Biochemist: Which surface of the target does the binder cover?

Structural biologist: The target is a PTS EIIB type-2 domain-containing protein from the Terrabacteria group. Our antibody Fv covers a glycine-rich loop, the helix that follows it and neighbouring polar and hydrophobic patches. All structures and binding effects here are computed, not measured.

Biochemist: The target sequence is: MKLAAVCGSGLGSSFMVEMNIKTILKELGLEEVDVQHYDVGSAAPELADMFFVGGDLADSTTHLGNVTVLESIIDMDELREKVTAVVKAAGLLA

The starting binder is: VH: QVQLVESGGGLVQPGRSLRLSCAASGFTYNVILAHWVRQVPGKGLEWVSGIIPTPDYTVYADFVKGRFTIARDNAKNSLFLQMNSLRAEDTALYYCAKVYSDESPGGRDELVWGQGTTVTVSS VL: AIQMTQSPSSLSASVGDRVTITCRTSQTVSSYLNWYQQKPGKAPKLLIYDASTLESGVPSRFSGSGYGTDFTLTISSLQPEDFATYFCQQADSWPFAFGQGTKVEIK

Folding the sequences together gives this model.
Amino acid sequence: MKLAAVCGSGLGSSFMVEMNIKTILKELGLEEVDVQHYDVGSAAPELADMFFVGGDLADSTTHLGNVTVLESIIDMDELREKVTAVVKAAGLLA
Amino acid sequence: QVQLVESGGGLVQPGRSLRLSCAASGFTYNVILAHWVRQVPGKGLEWVSGIIPTPDYTVYADFVKGRFTIARDNAKNSLFLQMNSLRAEDTALYYCAKVYSDESPGGRDELVWGQGTTVTVSS
Amino acid sequence: AIQMTQSPSSLSASVGDRVTITCRTSQTVSSYLNWYQQKPGKAPKLLIYDASTLESGVPSRFSGSGYGTDFTLTISSLQPEDFATYFCQQADSWPFAFGQGTKVEIK
């Protein structure tokens, strides 16, 4: 299973989201799940099974198919809830 | 406007320690990244260490690993670099830099640098 | 760590000249490449982020291009205030890295 973070800023936002997803996956015992980050222009549907995108990019990432929109990229409770739901739906949790 | 001010630099002998501080002033939003970057006079920039604050995740350049520690104090809105076992090659101007996030529609991240604090390691 | 190579290391130019600086990375950084200007005694100033996006307040004579491993900073008509050192920086992954710098001097 592959997850990806997509943010529009090159200053480090997508990298931060990627690392926070990895932290949550470690808490869940799922460190083997692949996590990457992409800019909007290089993201494509085949690159990941679920894309986590900032709310400012929701309209420009509809072509990716499986998108989870983050209302706040710094809200760890939101991110934990949404990552957990995605991996549970994929059958990786009991 | 956010302003960052480094302090704690000085002249020290090899093997000794210094603690650098970076204080923020002005109105700030959420910090998404913080780093220390150093520069030897007349030379290029070297990334030293970074921290992501939620939760704290830290990375160090190889040349400082095991000797330097990056940390935050949220109560004081401060960033620190503890520098142990200093060597002559650690002599440089040390900058802190932070990325702040404005997540409103049309908002963007903002990168802010401090003015730097000089560390001189000499016998 | 991702290695960054700028070319040239220095150049001499006259006011009004077109200046081109290149940055090559040892592995793809997609569009996560930033350009900074630094004058003596000052902190670096961000000019361009995401390879081609101008930072607020940066004159339009500055432009960036590239994707992947090859990037270019262009100053279309050099001004007296543009004599400085320029650095590229990858922001794709930690540890971040800077190019060695390009010094732009008066001819």
């Amino acid at each position: 299973m592959k997850l990806a973070a997509v943010c529009g800023s090159g200053l480090g936002s997508s990298f931060m989201v990627e690392m926070n997803i990895k932290t949550i996956l470690k808490e869940l015992g799922l460190e083997e799940v692949d996590v990457q980050h992409y800019d909007v222009g290089s993201a494509a549907p085949e690159l990941a099974d679920m894309f986590f995108v900032g709310g400012d990019l929701a309209d420009s990432t509809t072509h990716l198919g499986n998108v989870t929109v983050l209302e706040s990229i710094i809200d760890m409770d939101e991110l934990r809830e949404k990552v957990t739901a995605v991996v549970k739906a994929a059958g990786l949790l009991a | 406007q956010v302003q960052l001010v480094e302090s704690g630099g000085g002249l020290v002998q090899p093997g000794r320690s210094l603690r650098l501080s970076c204080a923020a002033s002005g109105f700030t939003y959420n910090v998404i990244l913080a780093h220390w970057v150093r520069q030897v006079p007349g030379k290029g920039l070297e990334w030293v260490s970074g921290i992501i604050p939620t939760p704290d995740y830290t990375v160090y350049a190889d040349f400082v690993k095991g000797r330097f520690t990056i940390a935050r104090d949220n109560a004081k809105n401060s960033l620190f670099l503890q520098m142990n076992s200093l060597r002559a090659e650690d002599t440089a101007l040390y900058y802190c830099a932070k990325v702040y996030s404005d997540e409103s529609p049309g908002g963007r991240d903002e990168l802010v640098w401090g003015q730097g604090t000089t560390v001189t390691v000499s016998s | 760590a991702i290695q960054m190579t700028q070319s040239p290391s220095s150049l001499s130019a006259s006011v009004g000249d077109r200046v081109t600086i290149t940055c090559r990375t040892s592995q793809t950084v997609s569009s996560y490449l930033n350009w900074y200007q630094q004058k003596p005694g000052k902190a670096p100033k961000l000019l361009i982020y995401d390879a081609s996006t101008l930072e607020s307040g940066v004159p339009s004579r500055f432009s960036g291009s590239g994707y992947g491993t090859d990037f270019t900073l262009t100053i279309s008509s050099l001004q007296p205030e543009d004599f400085a050192t320029y650095f590229c920086q990858q922001a794709d992954s930690w540890p971040f890295a800077f190019g060695q710098g390009t010094k732009v001097e008066i001819k």

Structural biologist: Numbering is sequential along each chain. H: and L: mark the binder's heavy and light chains, and unprefixed residues are the target's. Each design is compared with the parent, the best so far.

Biochemist: Take H:leucine 33 to threonine, H:isoleucine 52 to glutamate and L:aspartate 92 to isoleucine. H:Leu33 touches Gly12, H:Ile52 meets Phe15, Met16 and Met19, and L:Asp92's backbone hydrogen-bonds to His37. Affinity-enhancing, reducing or neutral?

Structural biologist: Strongly affinity-reducing, by prediction, with no reliable pose. A charge against that hydrophobic helix face is a plausible cause, though not isolated.

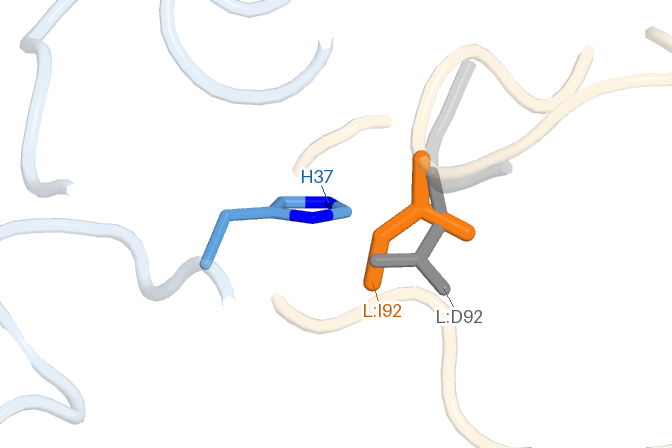
L:aspartate 92 to isoleucine near His37, overlaid on the parent's pose, with old side chains gray, new ones orange and target residues blue. Dashes in these pictures mark polar contacts in a single prediction; the text follows the consensus of the predictions, so the two can differ.

Biochemist: Tighter or looser after H:asparagine 30 to serine, H:aspartate 109 to glutamate and L:serine 31 to glycine? H:Asn30 touches Ile74, H:Asp109 bonds to Ser9 and Ser13 and touches Leu11, and L:Ser31 bonds to Asp39.

Structural biologist: Neither, in the model. H:Ser30 only grazes Ile74, but H:Glu109 keeps both serine bonds and L:Gly31 holds Asp39 through its backbone, which probably suffices.

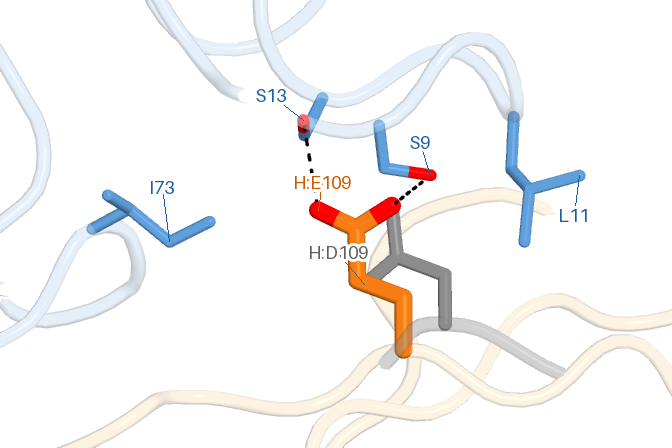
H:aspartate 109 to glutamate, with Ser9, Leu11 and Ser13.

Biochemist: Does the hold change with H:isoleucine 32 to methionine, H:threonine 54 to tryptophan and L:tryptophan 94 to valine? H:Ile32 meets Ser13 and Met16, H:Thr54's backbone bonds to Asn20, and L:Trp94 touches Phe15.

Structural biologist: Not really, as predicted. H:Met32 also reaches Ile74, H:Trp54 trades Asn20 for Met76, and L:Val94 still meets Phe15. Gains and losses may cancel.

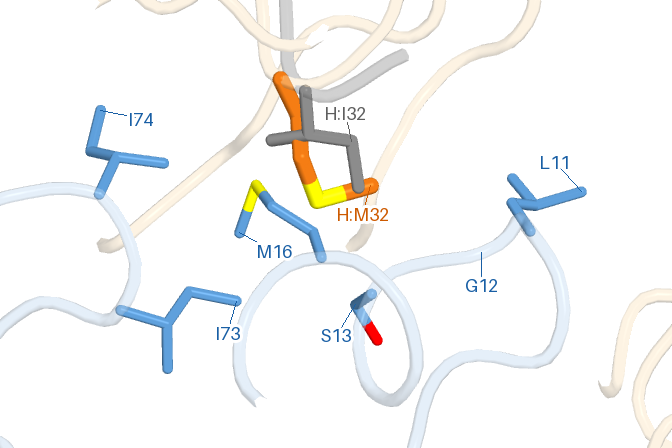
H:isoleucine 32 to methionine, with Ser13, Met16 and Ile74.

Biochemist: Does H:isoleucine 32 to valine with H:tyrosine 57 to phenylalanine bind more poorly? They start against Ser13 and Met16, and against Met19, respectively.

Structural biologist: No, computed binding is comparable. H:Val32 keeps both partners while H:Phe57 loses steady contact, suggesting the tyrosine contributes modestly.

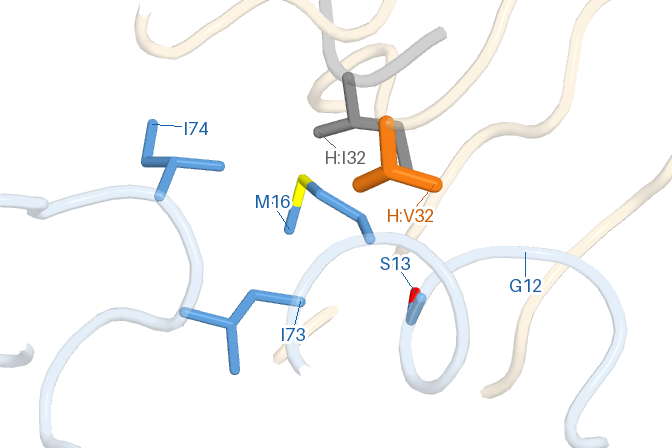
H:isoleucine 32 to valine, with Ser13 and Met16.

Biochemist: True or false: H:asparagine 30 to tyrosine with H:leucine 33 to asparagine, at the Ile74 and Gly12 contacts respectively, changes little.

Structural biologist: False; predicted binding deteriorates, and the pose is uncertain. The ring may crowd its site, or the polar amide may poorly replace leucine.

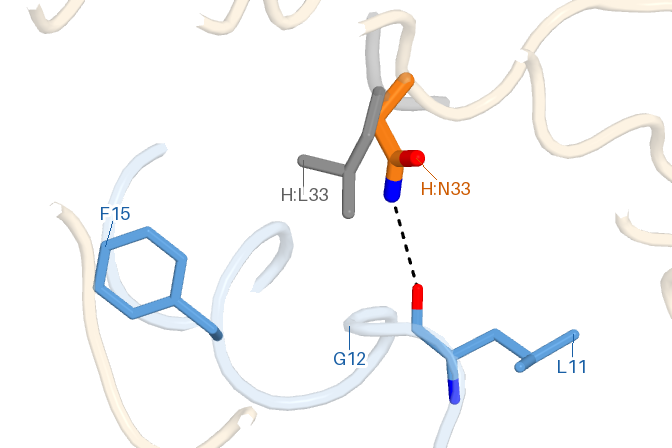
H:leucine 33 to asparagine, with Leu11, Gly12 and Phe15.

Biochemist: Are L:serine 31 to tyrosine, L:tyrosine 32 to leucine and L:tryptophan 94 to isoleucine favourable? L:Ser31 bonds to Asp39 and L:Trp94 touches Phe15. L:Tyr32 lies against Gly10 and His37 through Asp39, bonding to Ser14 and the Tyr38 and Asp39 backbone.

Structural biologist: Unfavourable, by prediction. L:Ile94 keeps Phe15, but L:Tyr31 merely brushes Asp39, and L:Leu32 hardly reaches Gly10 and His37. Lacking both ring and hydroxyl, leucine probably cannot sustain that network.

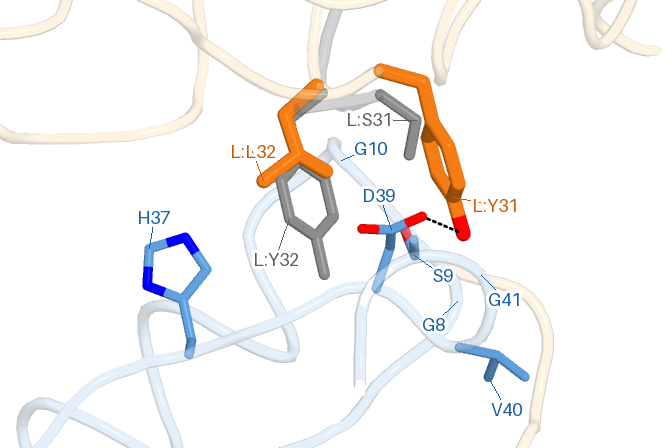
L:tyrosine 32 to leucine and L:serine 31 to tyrosine, with Gly10, His37 and Asp39.

Biochemist: Categorise H:leucine 33 to phenylalanine, H:threonine 54 to asparagine and H:glutamate 103 to aspartate. The originals respectively touch Gly12, bond to Asn20, and bond to Ser72 and Ile73's backbone.

Structural biologist: Affinity-neutral in the model. H:Phe33 adds Leu11, H:Asn54 loses Asn20, and the shorter H:Asp103 keeps Ser72 but loses Ile73. Extra hydrophobic contact may offset the lost bonds.

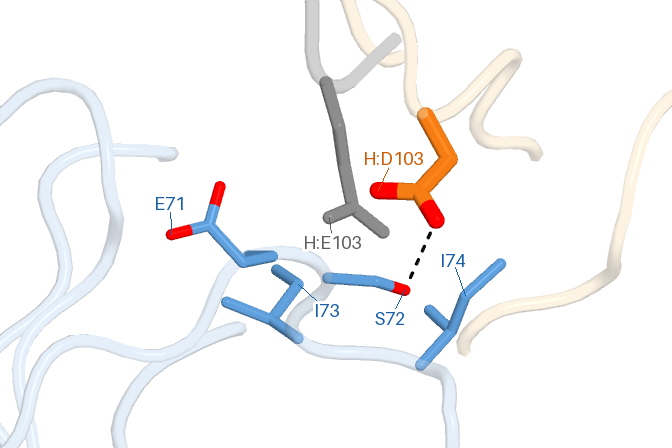
H:glutamate 103 to aspartate, with Ser72 and Ile73.

Biochemist: Tighter or looser with H:isoleucine 52 to arginine, L:tyrosine 32 to leucine and L:tyrosine 49 to arginine? H:Ile52 covers Phe15, Met16 and Met19, L:Tyr32 has its network around Asp39, and L:Tyr49 touches Leu11.

Structural biologist: Predicted looser, without a dependable pose. Charging the helix contact or dismantling the L:Tyr32 network could explain it, but the mutations cannot be separated.

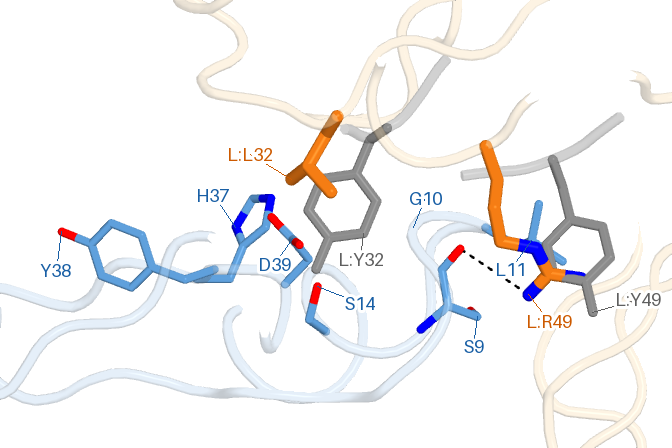
L:tyrosine 32 to leucine and L:tyrosine 49 to arginine, with Leu11, Ser14 and Asp39.

Biochemist: H:Ser101 grazes Ile73, and L:Asn34 grazes Gly10 and Leu11. Is the hold different with H:serine 101 to glycine and L:asparagine 34 to serine?

Structural biologist: It is predicted to be much the same. H:Gly101 has no stable contact and L:Ser34 skims Gly10, so there was probably little to lose.

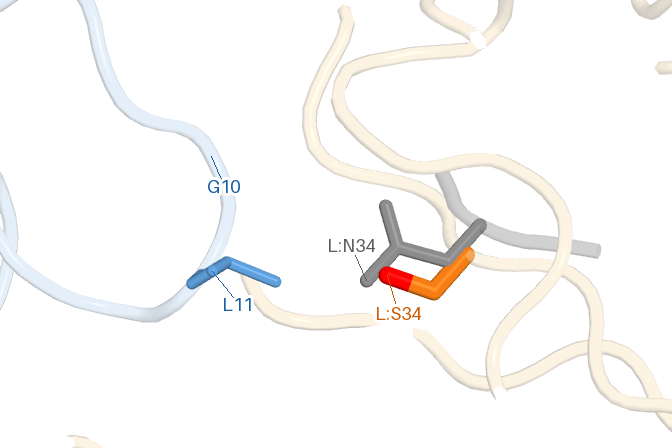
L:asparagine 34 to serine, with Gly10 and Leu11.

Biochemist: H:Pro55 rests against Thr23 and Met76. Does H:proline 55 to threonine bind more poorly?

Structural biologist: No, it is predicted to bind far more strongly, and becomes the parent. H:Thr55 keeps both partners and adds Asn20. Neighbouring H:Thr54 gains a side-chain bond to Asn20 and contact with Ile74 and Met76, although H:Ile52 loses Phe15. Removing proline's rigid ring may let this CDR-H2 loop settle against the target.

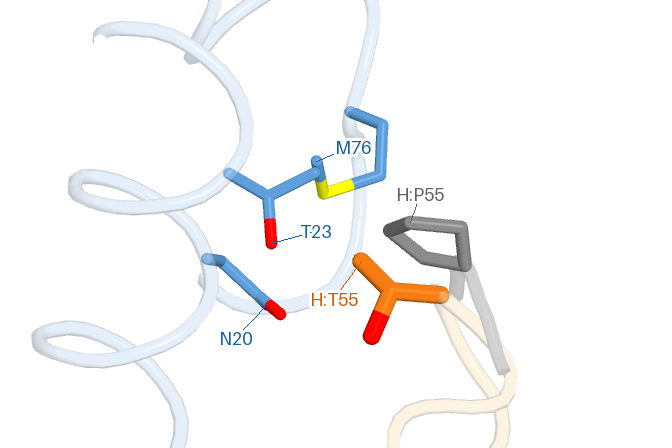
H:proline 55 to threonine, with Asn20, Thr23 and Met76.

Biochemist: H:Asp109 now bonds to Ser9. True or false: H:aspartate 109 to glutamate alone changes little.

Structural biologist: True, by prediction. H:Glu109 bonds to Ser13 as well, without evident benefit. Either acid seems to suit these hydroxyls.

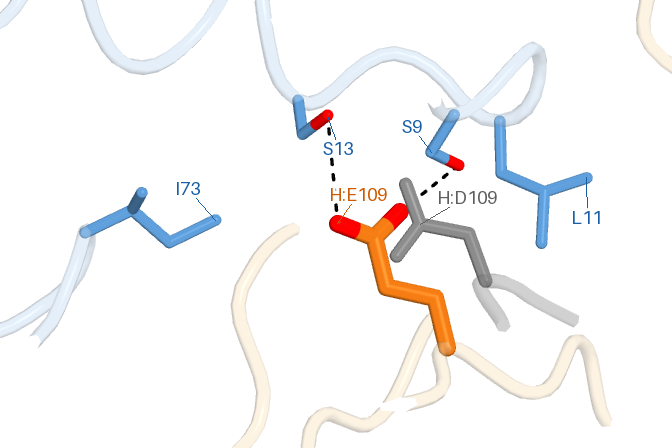
H:aspartate 109 to glutamate, with Ser9 and Ser13.

Biochemist: Are H:isoleucine 32 to leucine, L:alanine 91 to glycine and L:tryptophan 94 to methionine favourable? H:Ile32 meets Ser13 and Met16, L:Ala91 grazes Gly10, and L:Trp94 touches Phe15.

Structural biologist: Favourable in the model, and all three carry forward. H:Leu32 bridges Met16 and Ile73, L:Gly91 skims Gly10 and Gly12, and L:Met94 keeps Phe15. H:Ile52 regains Phe15, and L:Tyr32 adds packing against Ser9 and Ser14. The fit may be closer overall, but no single mutation earns the credit.

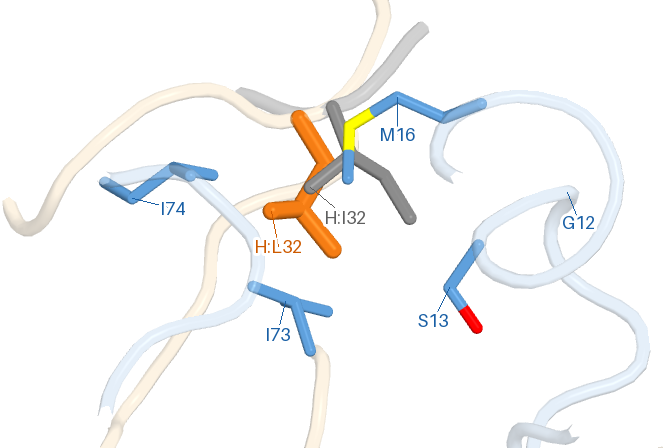
H:isoleucine 32 to leucine, with Ser13, Met16 and Ile73.

Biochemist: H:Leu33 still touches Gly12. How would you categorise H:leucine 33 to tyrosine?

Structural biologist: As affinity-reducing, by prediction. H:Tyr33 also touches Gly12, so contacts do not explain it. Phenylalanine was tolerated alongside other mutations, so perhaps the hydroxyl is unwelcome.

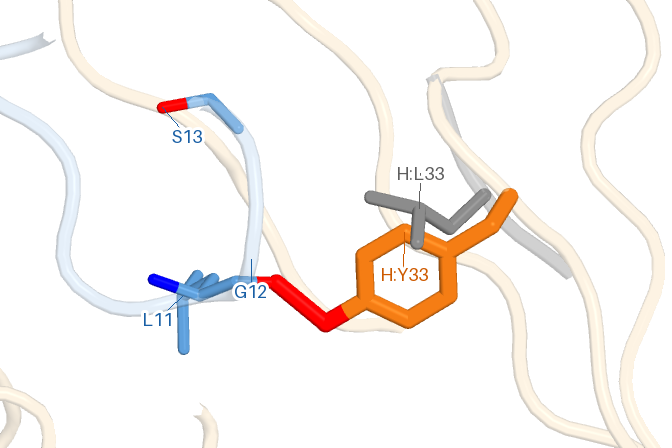
H:leucine 33 to tyrosine, with Leu11, Gly12 and Ser13.

Biochemist: Tighter or looser after H:leucine 33 to serine and H:aspartate 109 to isoleucine, at the Gly12 contact and the Ser9 bond respectively?

Structural biologist: Looser, as computed. H:Ser33 loses steady contact, and H:Ile109 meets Leu11 but cannot bond to Ser9. Either loss could matter.

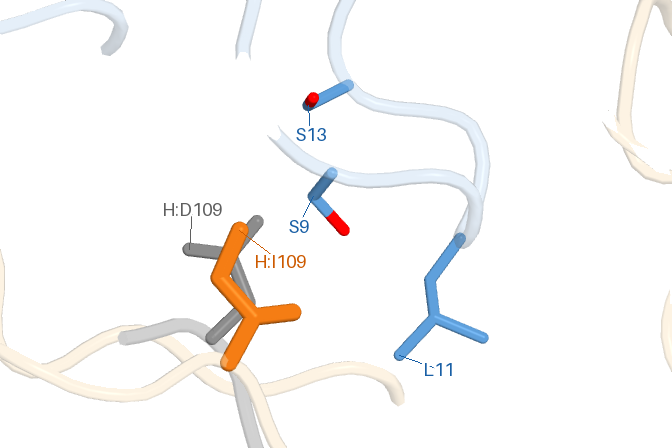
H:aspartate 109 to isoleucine, with Ser9, Leu11 and Ser13.

Biochemist: In this parent, L:Tyr49 only brushes Gly10 and Leu11, and L:Asp50 brushes Gly8 and Gly10. Do L:tyrosine 49 to histidine and L:aspartate 50 to asparagine alter the hold?

Structural biologist: Not appreciably, by prediction. L:His49 stays marginal, while L:Asn50 touches Ser9 and bonds to the backbone of both glycines. Perhaps those bonds merely replace bonds to water.

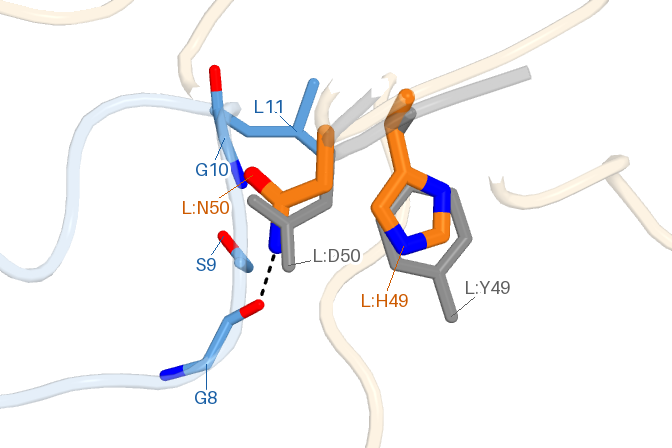
L:aspartate 50 to asparagine and L:tyrosine 49 to histidine, with Gly8 through Leu11.

Biochemist: Is binding poorer with H:threonine 54 to tryptophan, H:valine 99 to threonine and L:glycine 91 to tyrosine? H:Thr54 bonds to Asn20 and touches Ile74 and Met76, H:Val99 touches Leu11, and L:Gly91 skims Gly10 and Gly12.

Structural biologist: Yes, far poorer in the model. H:Trp54 keeps its hydrophobic partners but loses Asn20, and H:Thr99 still meets Leu11. L:Tyr91 presses against Leu11 and Gly12, while L:Tyr32 loses packing with Ser9, Gly10 and Ser14. Since H:Trp54 was tolerated in an earlier combination, I suspect crowding by L:Tyr91, without proof.

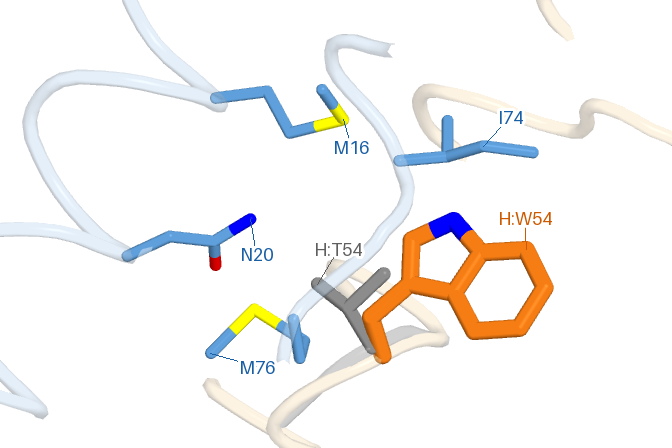
H:threonine 54 to tryptophan, with Asn20, Ile74 and Met76.

Biochemist: H:Ser101 has no stable contact, and L:Tyr49 brushes Gly10 and Leu11. True or false: H:serine 101 to isoleucine with L:tyrosine 49 to arginine changes little.

Structural biologist: False; predicted binding improves, and both carry forward. H:Ile101 reaches Ile73 and Ile74, and L:Arg49 lies against Leu11, presumably using its aliphatic stem. Added hydrophobic contact is the likely reason, though their shares are unknown. L:Arg49 also appeared in a weaker design, where its companions may have been responsible.

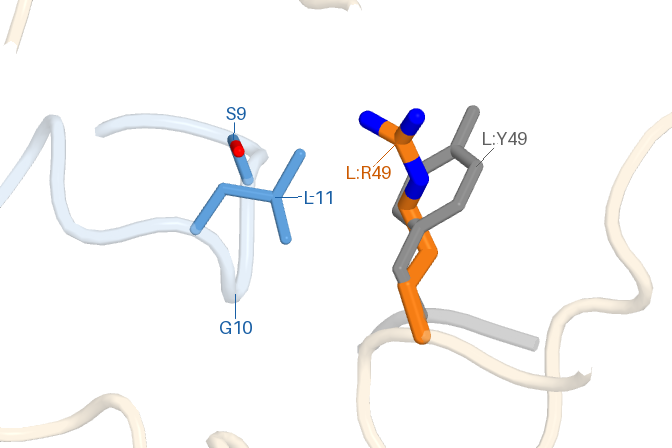
L:tyrosine 49 to arginine, with Ser9, Gly10 and Leu11.

Biochemist: Which design is best overall?

Structural biologist: That one, combining H:Leu32, H:Thr55, H:Ile101, L:Arg49, L:Gly91 and L:Met94. It is predicted to bind far better than the start, with a confidently modelled interface.

Its sequence is: VH: QVQLVESGGGLVQPGRSLRLSCAASGFTYNVLLAHWVRQVPGKGLEWVSGIIPTTDYTVYADFVKGRFTIARDNAKNSLFLQMNSLRAEDTALYYCAKVYIDESPGGRDELVWGQGTTVTVSS VL: AIQMTQSPSSLSASVGDRVTITCRTSQTVSSYLNWYQQKPGKAPKLLIRDASTLESGVPSRFSGSGYGTDFTLTISSLQPEDFATYFCQQGDSMPFAFGQGTKVEIK

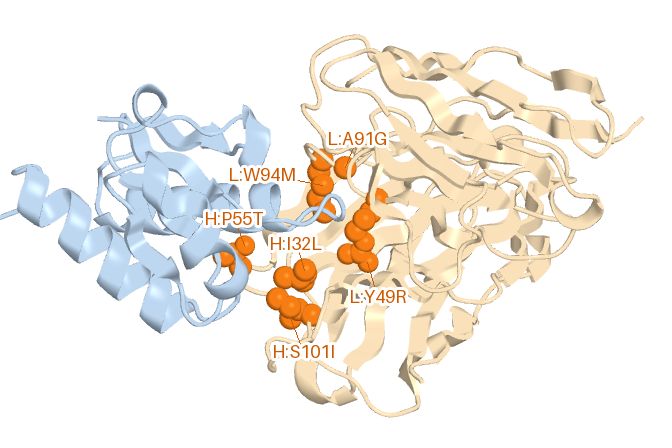
The final complex, with the target pale blue, the binder pale orange and side chains that differ from the start as orange spheres.

Biochemist: What does this target want from a binder?

Structural biologist: The predictions favour hydrophobic side chains against the helix and the Ile73–Ile74 patch: H:Leu32, H:Ile52, H:Ile101 and L:Met94, with H:Leu33 and H:Val99 against Gly12 and Leu11. Threonines at H:54 and H:55 suit the mixed surface around Asn20 and Met76, and H:Thr55 is the one gain shown in isolation. Polar anchoring comes from L:Tyr32's network and from acids at H:103 and H:109, facing Ser72 and Ser9.

They disfavour tyrosine at H:33. With less certainty, because the mutations came in groups, they also argue against small polar residues there, charge at H:52, bulk at L:91 and replacing L:Tyr32 with leucine.